Researcher: A lone tryptophan sits in a loop among the helices of our target, an ArsR family transcriptional regulator from an Acidobacteriota bacterium.

The target sequence is: MTDTELRELQRVTLDEVERGQILLVLANAYPRRLTPKVLRYLLKKRCYDLDSDNLDFHMEYLREKGGWVSIEGCEGSGQARPVRITPAGIDLIDSAS

The starting nanobody is: QVKLQESGGGLVQPGGSLRLSCASSVPVRKLNVTGWYRQAPGKQRELVAGITSTGIIFYADSVKGRFTISRDDAKNTVFLQMNSLTTEDTAVYYCNALLRRGVFYLQYWGQGTQVTVSS

Numbering runs sequentially along each chain, without an antibody scheme. How do the two meet?

Modeller: Every structure and binding effect here is computed, not measured. The binder starts out relying mainly on CDR3. Its Phe104 lies against that tryptophan, target Trp68, its Leu106 and Tyr108 cover target Leu24, and its Gln107 and framework Trp109 hydrogen-bond to target Tyr48.

Researcher: What does changing binder glycine 102 to glutamate do?

Modeller: Predicted binding is improved, and this mutant becomes the template. Glycine has no lasting contact, whereas glutamate rests against target Trp68 and Leu92, probably through its nonpolar stem. Binder Val103 also reaches target Lys65.

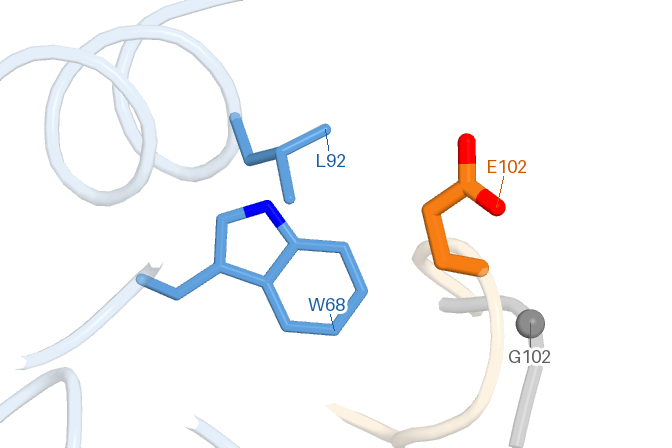
Glycine 102 to glutamate, with the old residue gray, the new orange, and target Trp68 and Leu92 blue. Here and below, any dashes link polar atoms that lie close in one sampled model; the text follows the consensus of the predictions, so the two can differ.

Researcher: And phenylalanine 104 to isoleucine with tyrosine 108 to valine?

Modeller: That pair reduces predicted binding. In the template, Phe104 sits among target residues including Leu23, Leu62, Trp68 and Leu92, and Tyr108 covers target Leu24. The mutant cannot be placed reliably. Smaller, beta-branched side chains may fit poorly at either position.

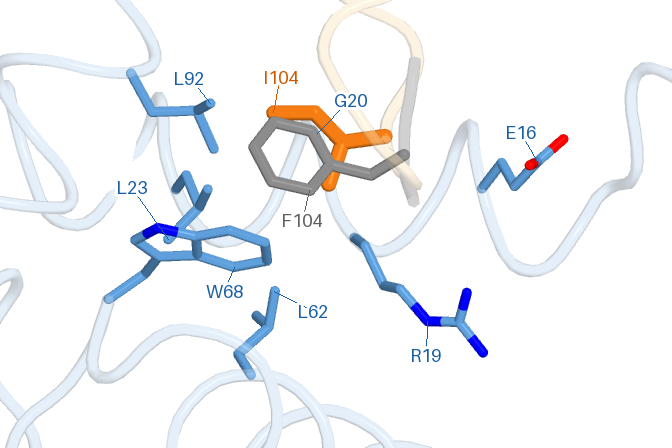
Phenylalanine 104 to isoleucine, with target Leu23, Leu62, Trp68 and Leu92.

Researcher: What about phenylalanine 104 to isoleucine with leucine 106 to tyrosine?

Modeller: Predicted binding is greatly reduced, and the docking is again uncertain. Leu106 normally nestles against target Gly20, Leu24 and Ile93. Tyrosine may be too bulky there, though the two substitutions cannot be separated.

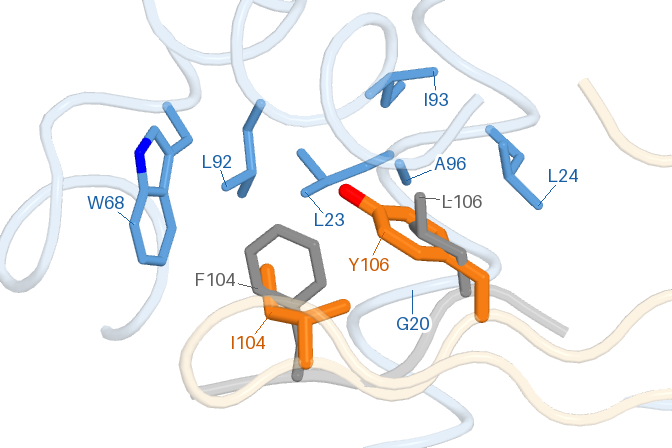
Phenylalanine 104 to isoleucine and leucine 106 to tyrosine, with target Gly20, Leu24, Trp68 and Ile93.

Researcher: Valine 33 to alanine, together with leucine 99 to valine?

Modeller: These improve predicted binding, and both enter the template. The binder shifts, and Ala33 in CDR1 meets target Leu6, where valine had no steady partner. Framework Tyr37 gains hydrogen bonds to target Glu5 and the Leu6 backbone, while binder Arg100 loses its salt bridge to target Glu16. Position 99 makes no stable contact either way. Alanine may make room for the target's N-terminal stretch, but its share is unproven.

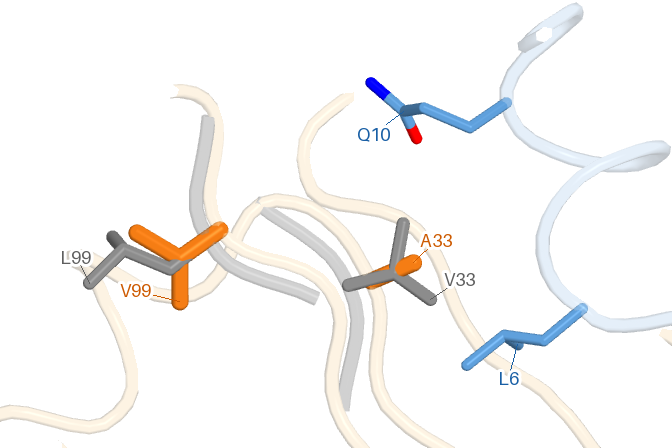
Valine 33 to alanine and leucine 99 to valine, with target Leu6 and Gln10.

Researcher: How about serine 53 to aspartate and tyrosine 105 to phenylalanine?

Modeller: Predicted binding is reduced. Position 53 in CDR2 loses a faint touch on target Gln10, while Phe105 keeps the backbone hydrogen bond to target Glu16 and adds contact with Val17. Binder Arg100 regains its salt bridge, but the new Ala33 contact and Tyr37 hydrogen bonds vanish, which may outweigh that.

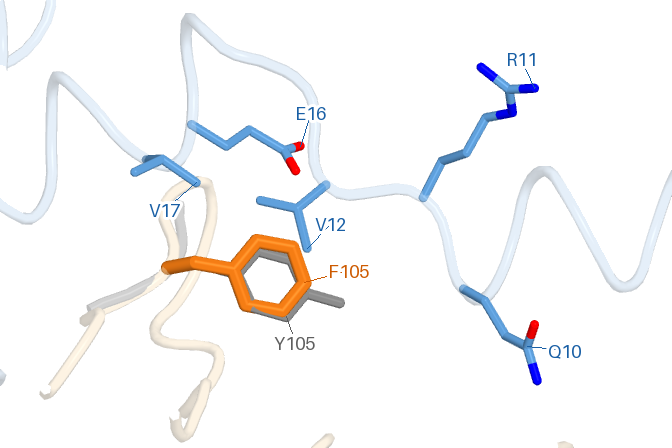
Tyrosine 105 to phenylalanine, with target Val12, Glu16 and Val17.

Researcher: Glutamine 107 to alanine, alone?

Modeller: It sharply reduces predicted binding. The backbone hydrogen bond to target Gln21 survives, but alanine neither reaches target Val17 nor hydrogen-bonds to Tyr48. Glutamine's length and amide both seem useful. Some contacts with the target's N-terminal stretch also disappear.

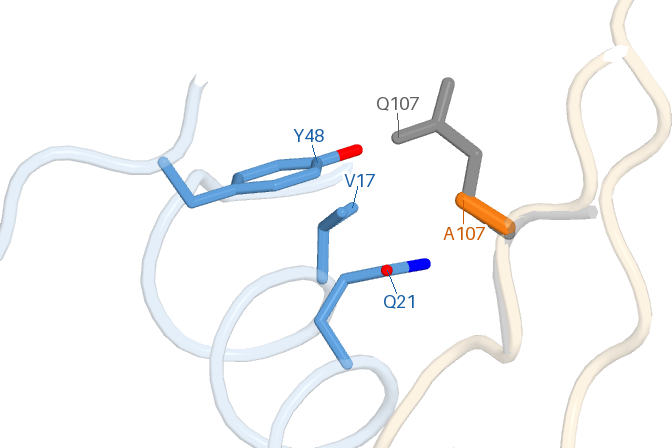
Glutamine 107 to alanine, with target Val17, Gln21 and Tyr48.

Researcher: What happens with phenylalanine 58 to tyrosine and glutamate 102 to tryptophan?

Modeller: Predicted binding is greatly reduced. Either ring at 58 lies against target Thr4 and Leu9. Trp102 still meets target Trp68 but loses Leu92, and binder Val103 leaves target Lys65, suggesting that the large indole disturbs the loop.

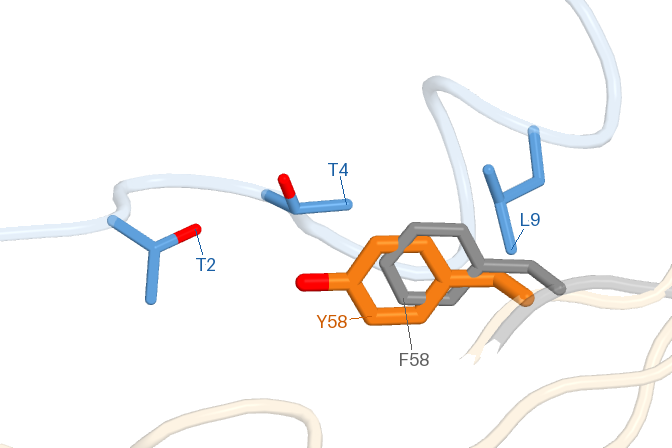
Phenylalanine 58 to tyrosine, with target Thr2, Thr4 and Leu9.

Researcher: Valine 103 to aspartate with phenylalanine 104 to proline?

Modeller: A large reduction in predicted binding follows, with no dependable arrangement of the complex. The template's Val103 touches target Tyr61, Lys65 and Trp68. Aspartate brings a short, charged side chain there, while proline removes the neighbouring ring and constrains the backbone. Either could be responsible.

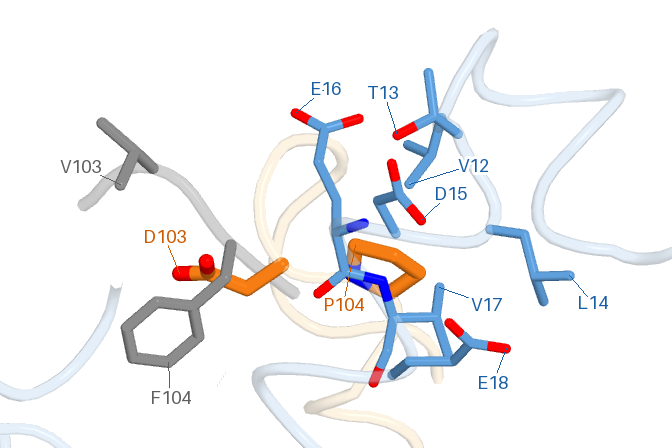
Valine 103 to aspartate and phenylalanine 104 to proline, overlaid on the template's pose, with target Val12 through Glu18.

Researcher: And tyrosine 108 to isoleucine?

Modeller: Predicted binding is reduced. Tyrosine lies against target Leu24, which isoleucine only grazes, so the ring's reach probably matters.

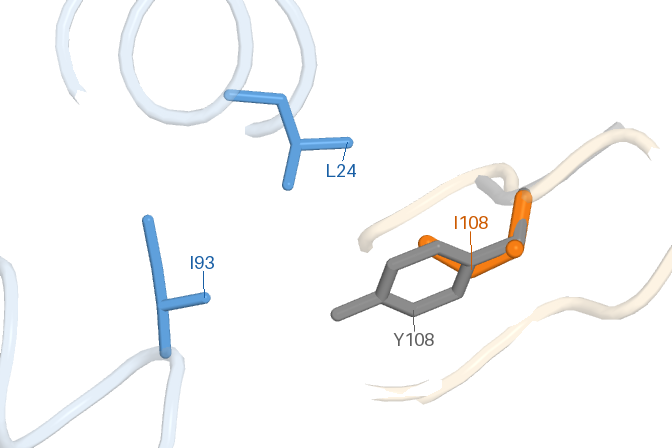
Tyrosine 108 to isoleucine, with target Leu24 and Ile93.

Researcher: What of glycine 35 to arginine?

Modeller: This reduces predicted binding. Glycine just brushes target Leu6. Arginine hydrogen-bonds to the backbone of target Glu8, but the binder moves, trading the Ala33 contact and Tyr37 hydrogen bonds for others. A long side chain probably crowds this surface.

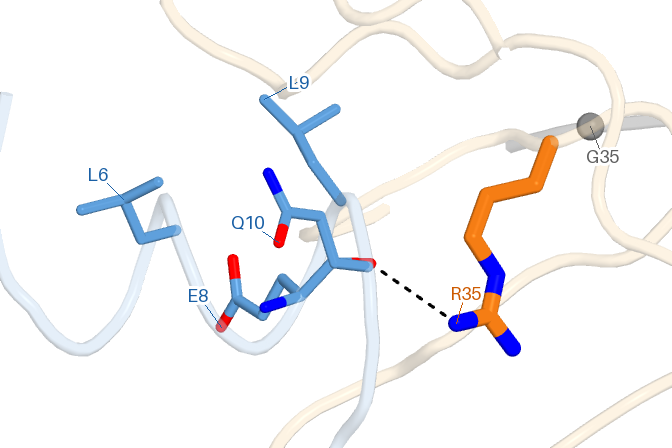
Glycine 35 to arginine, with target Leu6, Glu8, Leu9 and Gln10.

Researcher: Asparagine 32 to leucine plus glutamine 107 to phenylalanine?

Modeller: Predicted binding is strongly reduced, and the binder's placement is unresolved. Asn32 only skims target Gln10 in the template. Phenylalanine cannot supply the hydrogen bond to target Tyr48, which makes 107 the likelier cause.

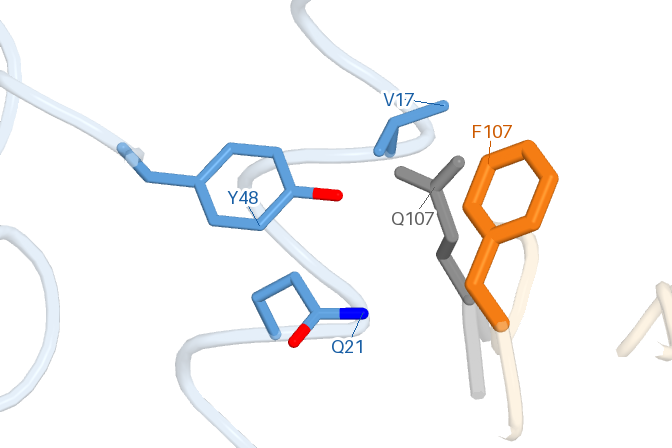
Glutamine 107 to phenylalanine, with target Val17, Gln21 and Tyr48.

Researcher: How do asparagine 96 to serine and arginine 101 to valine fare?

Modeller: Together they reduce predicted binding. The shorter Ser96 loses target Leu6. Val101 touches target Leu92 and Ala96 but lacks arginine's hydrogen bond to the Leu92 backbone. Binder Tyr37 also releases target Glu5, so a looser hold on the N-terminal stretch may contribute.

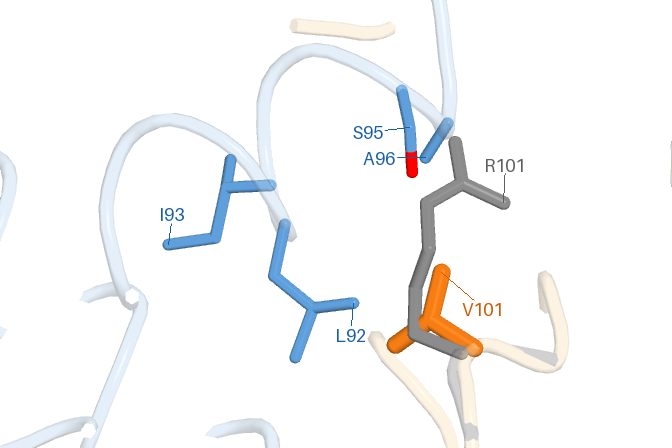
Arginine 101 to valine, with target Leu92, Ser95 and Ala96.

Researcher: And arginine 101 to alanine with valine 103 to glutamate?

Modeller: Predicted binding is improved, making this the template. Where valine offered only nonpolar contact, Glu103 forms a salt bridge with target Lys65 and a hydrogen bond to Tyr61. Ala101 still touches target Leu92, without the hydrogen bond. The charge pairing plausibly explains the gain, though neither substitution appears alone.

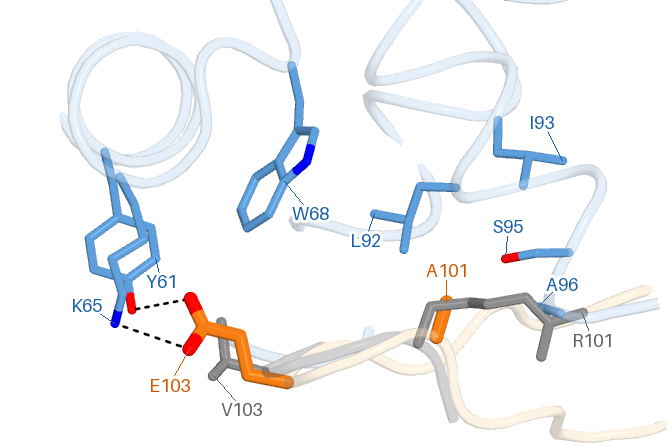
Arginine 101 to alanine and valine 103 to glutamate, with target Tyr61, Lys65 and Leu92.

Researcher: Leucine 106 to tyrosine with tyrosine 108 to phenylalanine?

Modeller: Predicted binding is greatly reduced, and no trustworthy pose emerges. Both original residues cover target Leu24. Leu106 also sits over target Gly20, where the missing side chain probably leaves a hollow too shallow for tyrosine. That fits both mutants carrying Tyr106, although each has another substitution.

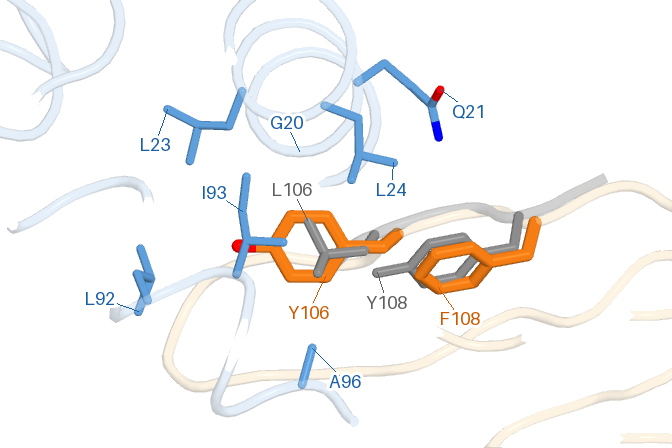
Leucine 106 to tyrosine and tyrosine 108 to phenylalanine, with target Gly20, Leu24 and Ile93.

Researcher: What about phenylalanine 58 to tyrosine with phenylalanine 104 to leucine?

Modeller: This combination improves predicted binding, and the template takes both. Tyr58 keeps target Thr4 and Leu9. Leu104 retains target Arg19, Leu23 and Trp68 but gives up Gly20, Leu62 and Leu92, so the contacts do not readily explain the gain. An aromatic ring is evidently optional at 104, and leucine's shape may suit it better than isoleucine's.

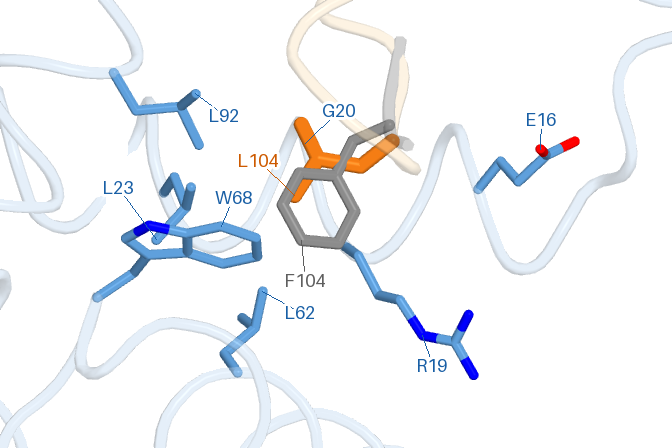
Phenylalanine 104 to leucine, with target Arg19, Leu23, Trp68 and Leu92.

Researcher: Valine 26 to isoleucine and leucine 104 to proline?

Modeller: Predicted binding is sharply reduced. Position 26 touches target Ser97 either way. Pro104 keeps target Leu23 and Trp68 and exchanges Arg19 for Leu92, while binder Tyr37 loses its hydrogen bonds. Proline's rigid backbone may alter how the binder sits.

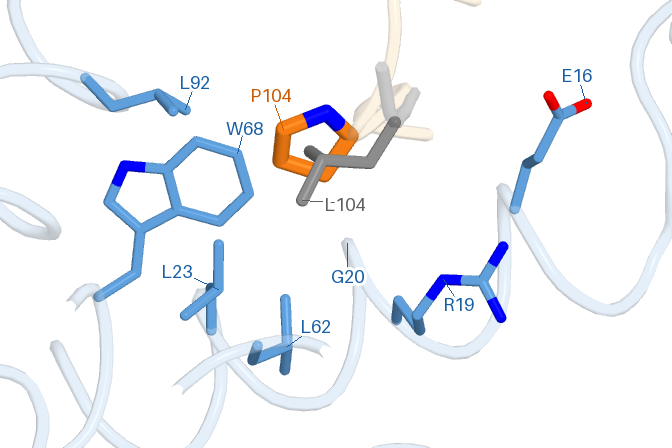
Leucine 104 to proline, with target Arg19, Leu23, Trp68 and Leu92.

Researcher: And glutamine 107 to alanine on this template?

Modeller: Here too, predicted binding is reduced. The backbone still bonds to target Gln21, but Val17 and Tyr48 are lost as before, which supports a direct role for the glutamine side chain.

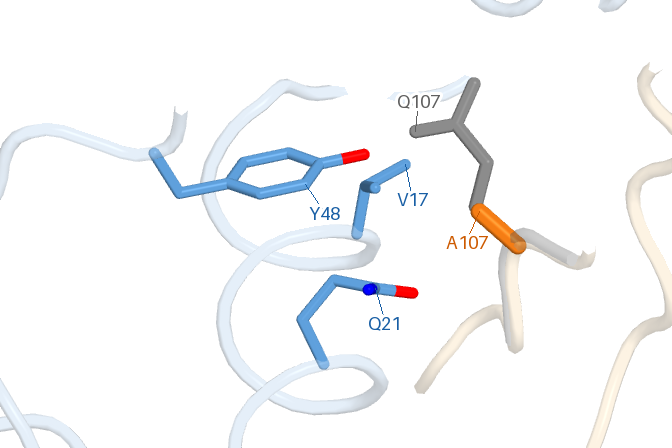
Glutamine 107 to alanine, beside target Val17, Gln21 and Tyr48.

Researcher: Which design comes out best?

Modeller: The one combining valine 33 to alanine, phenylalanine 58 to tyrosine, leucine 99 to valine, arginine 101 to alanine, glycine 102 to glutamate, valine 103 to glutamate and phenylalanine 104 to leucine. Its predicted binding is greatly improved over the start, and its interface is modelled with confidence.

Its sequence is: QVKLQESGGGLVQPGGSLRLSCASSVPVRKLNATGWYRQAPGKQRELVAGITSTGIIYYADSVKGRFTISRDDAKNTVFLQMNSLTTEDTAVYYCNALVRAEELYLQYWGQGTQVTVSS

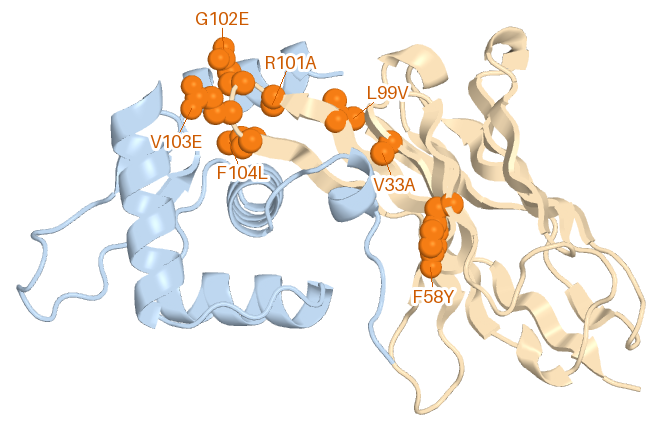
The final complex, with the target pale blue, the binder pale orange, and side chains that differ from the start as orange spheres.

Researcher: So what does this target want from a binder?

Modeller: The predictions favor an interface carried by binder positions 102 to 109. That means glutamate at 102 along target Trp68, glutamate at 103 facing target Lys65, and leucines at 104 and 106 against the nonpolar surface around target Leu23 and Leu24. They also favor keeping the backbone bond from 105 to target Glu16, tyrosine at 108, and Gln107 and Trp109 bonded to target Tyr48.

A second patch holds the target's N-terminal stretch around Leu6, with small binder residues at 33 and 35, hydrogen bonds from Tyr37 and a ring at 58.

Single substitutions argue against alanine at 107, isoleucine at 108 and arginine at 35. Paired ones warn, less conclusively, against proline or isoleucine at 104, tryptophan at 102, tyrosine at 106 and phenylalanine at 107.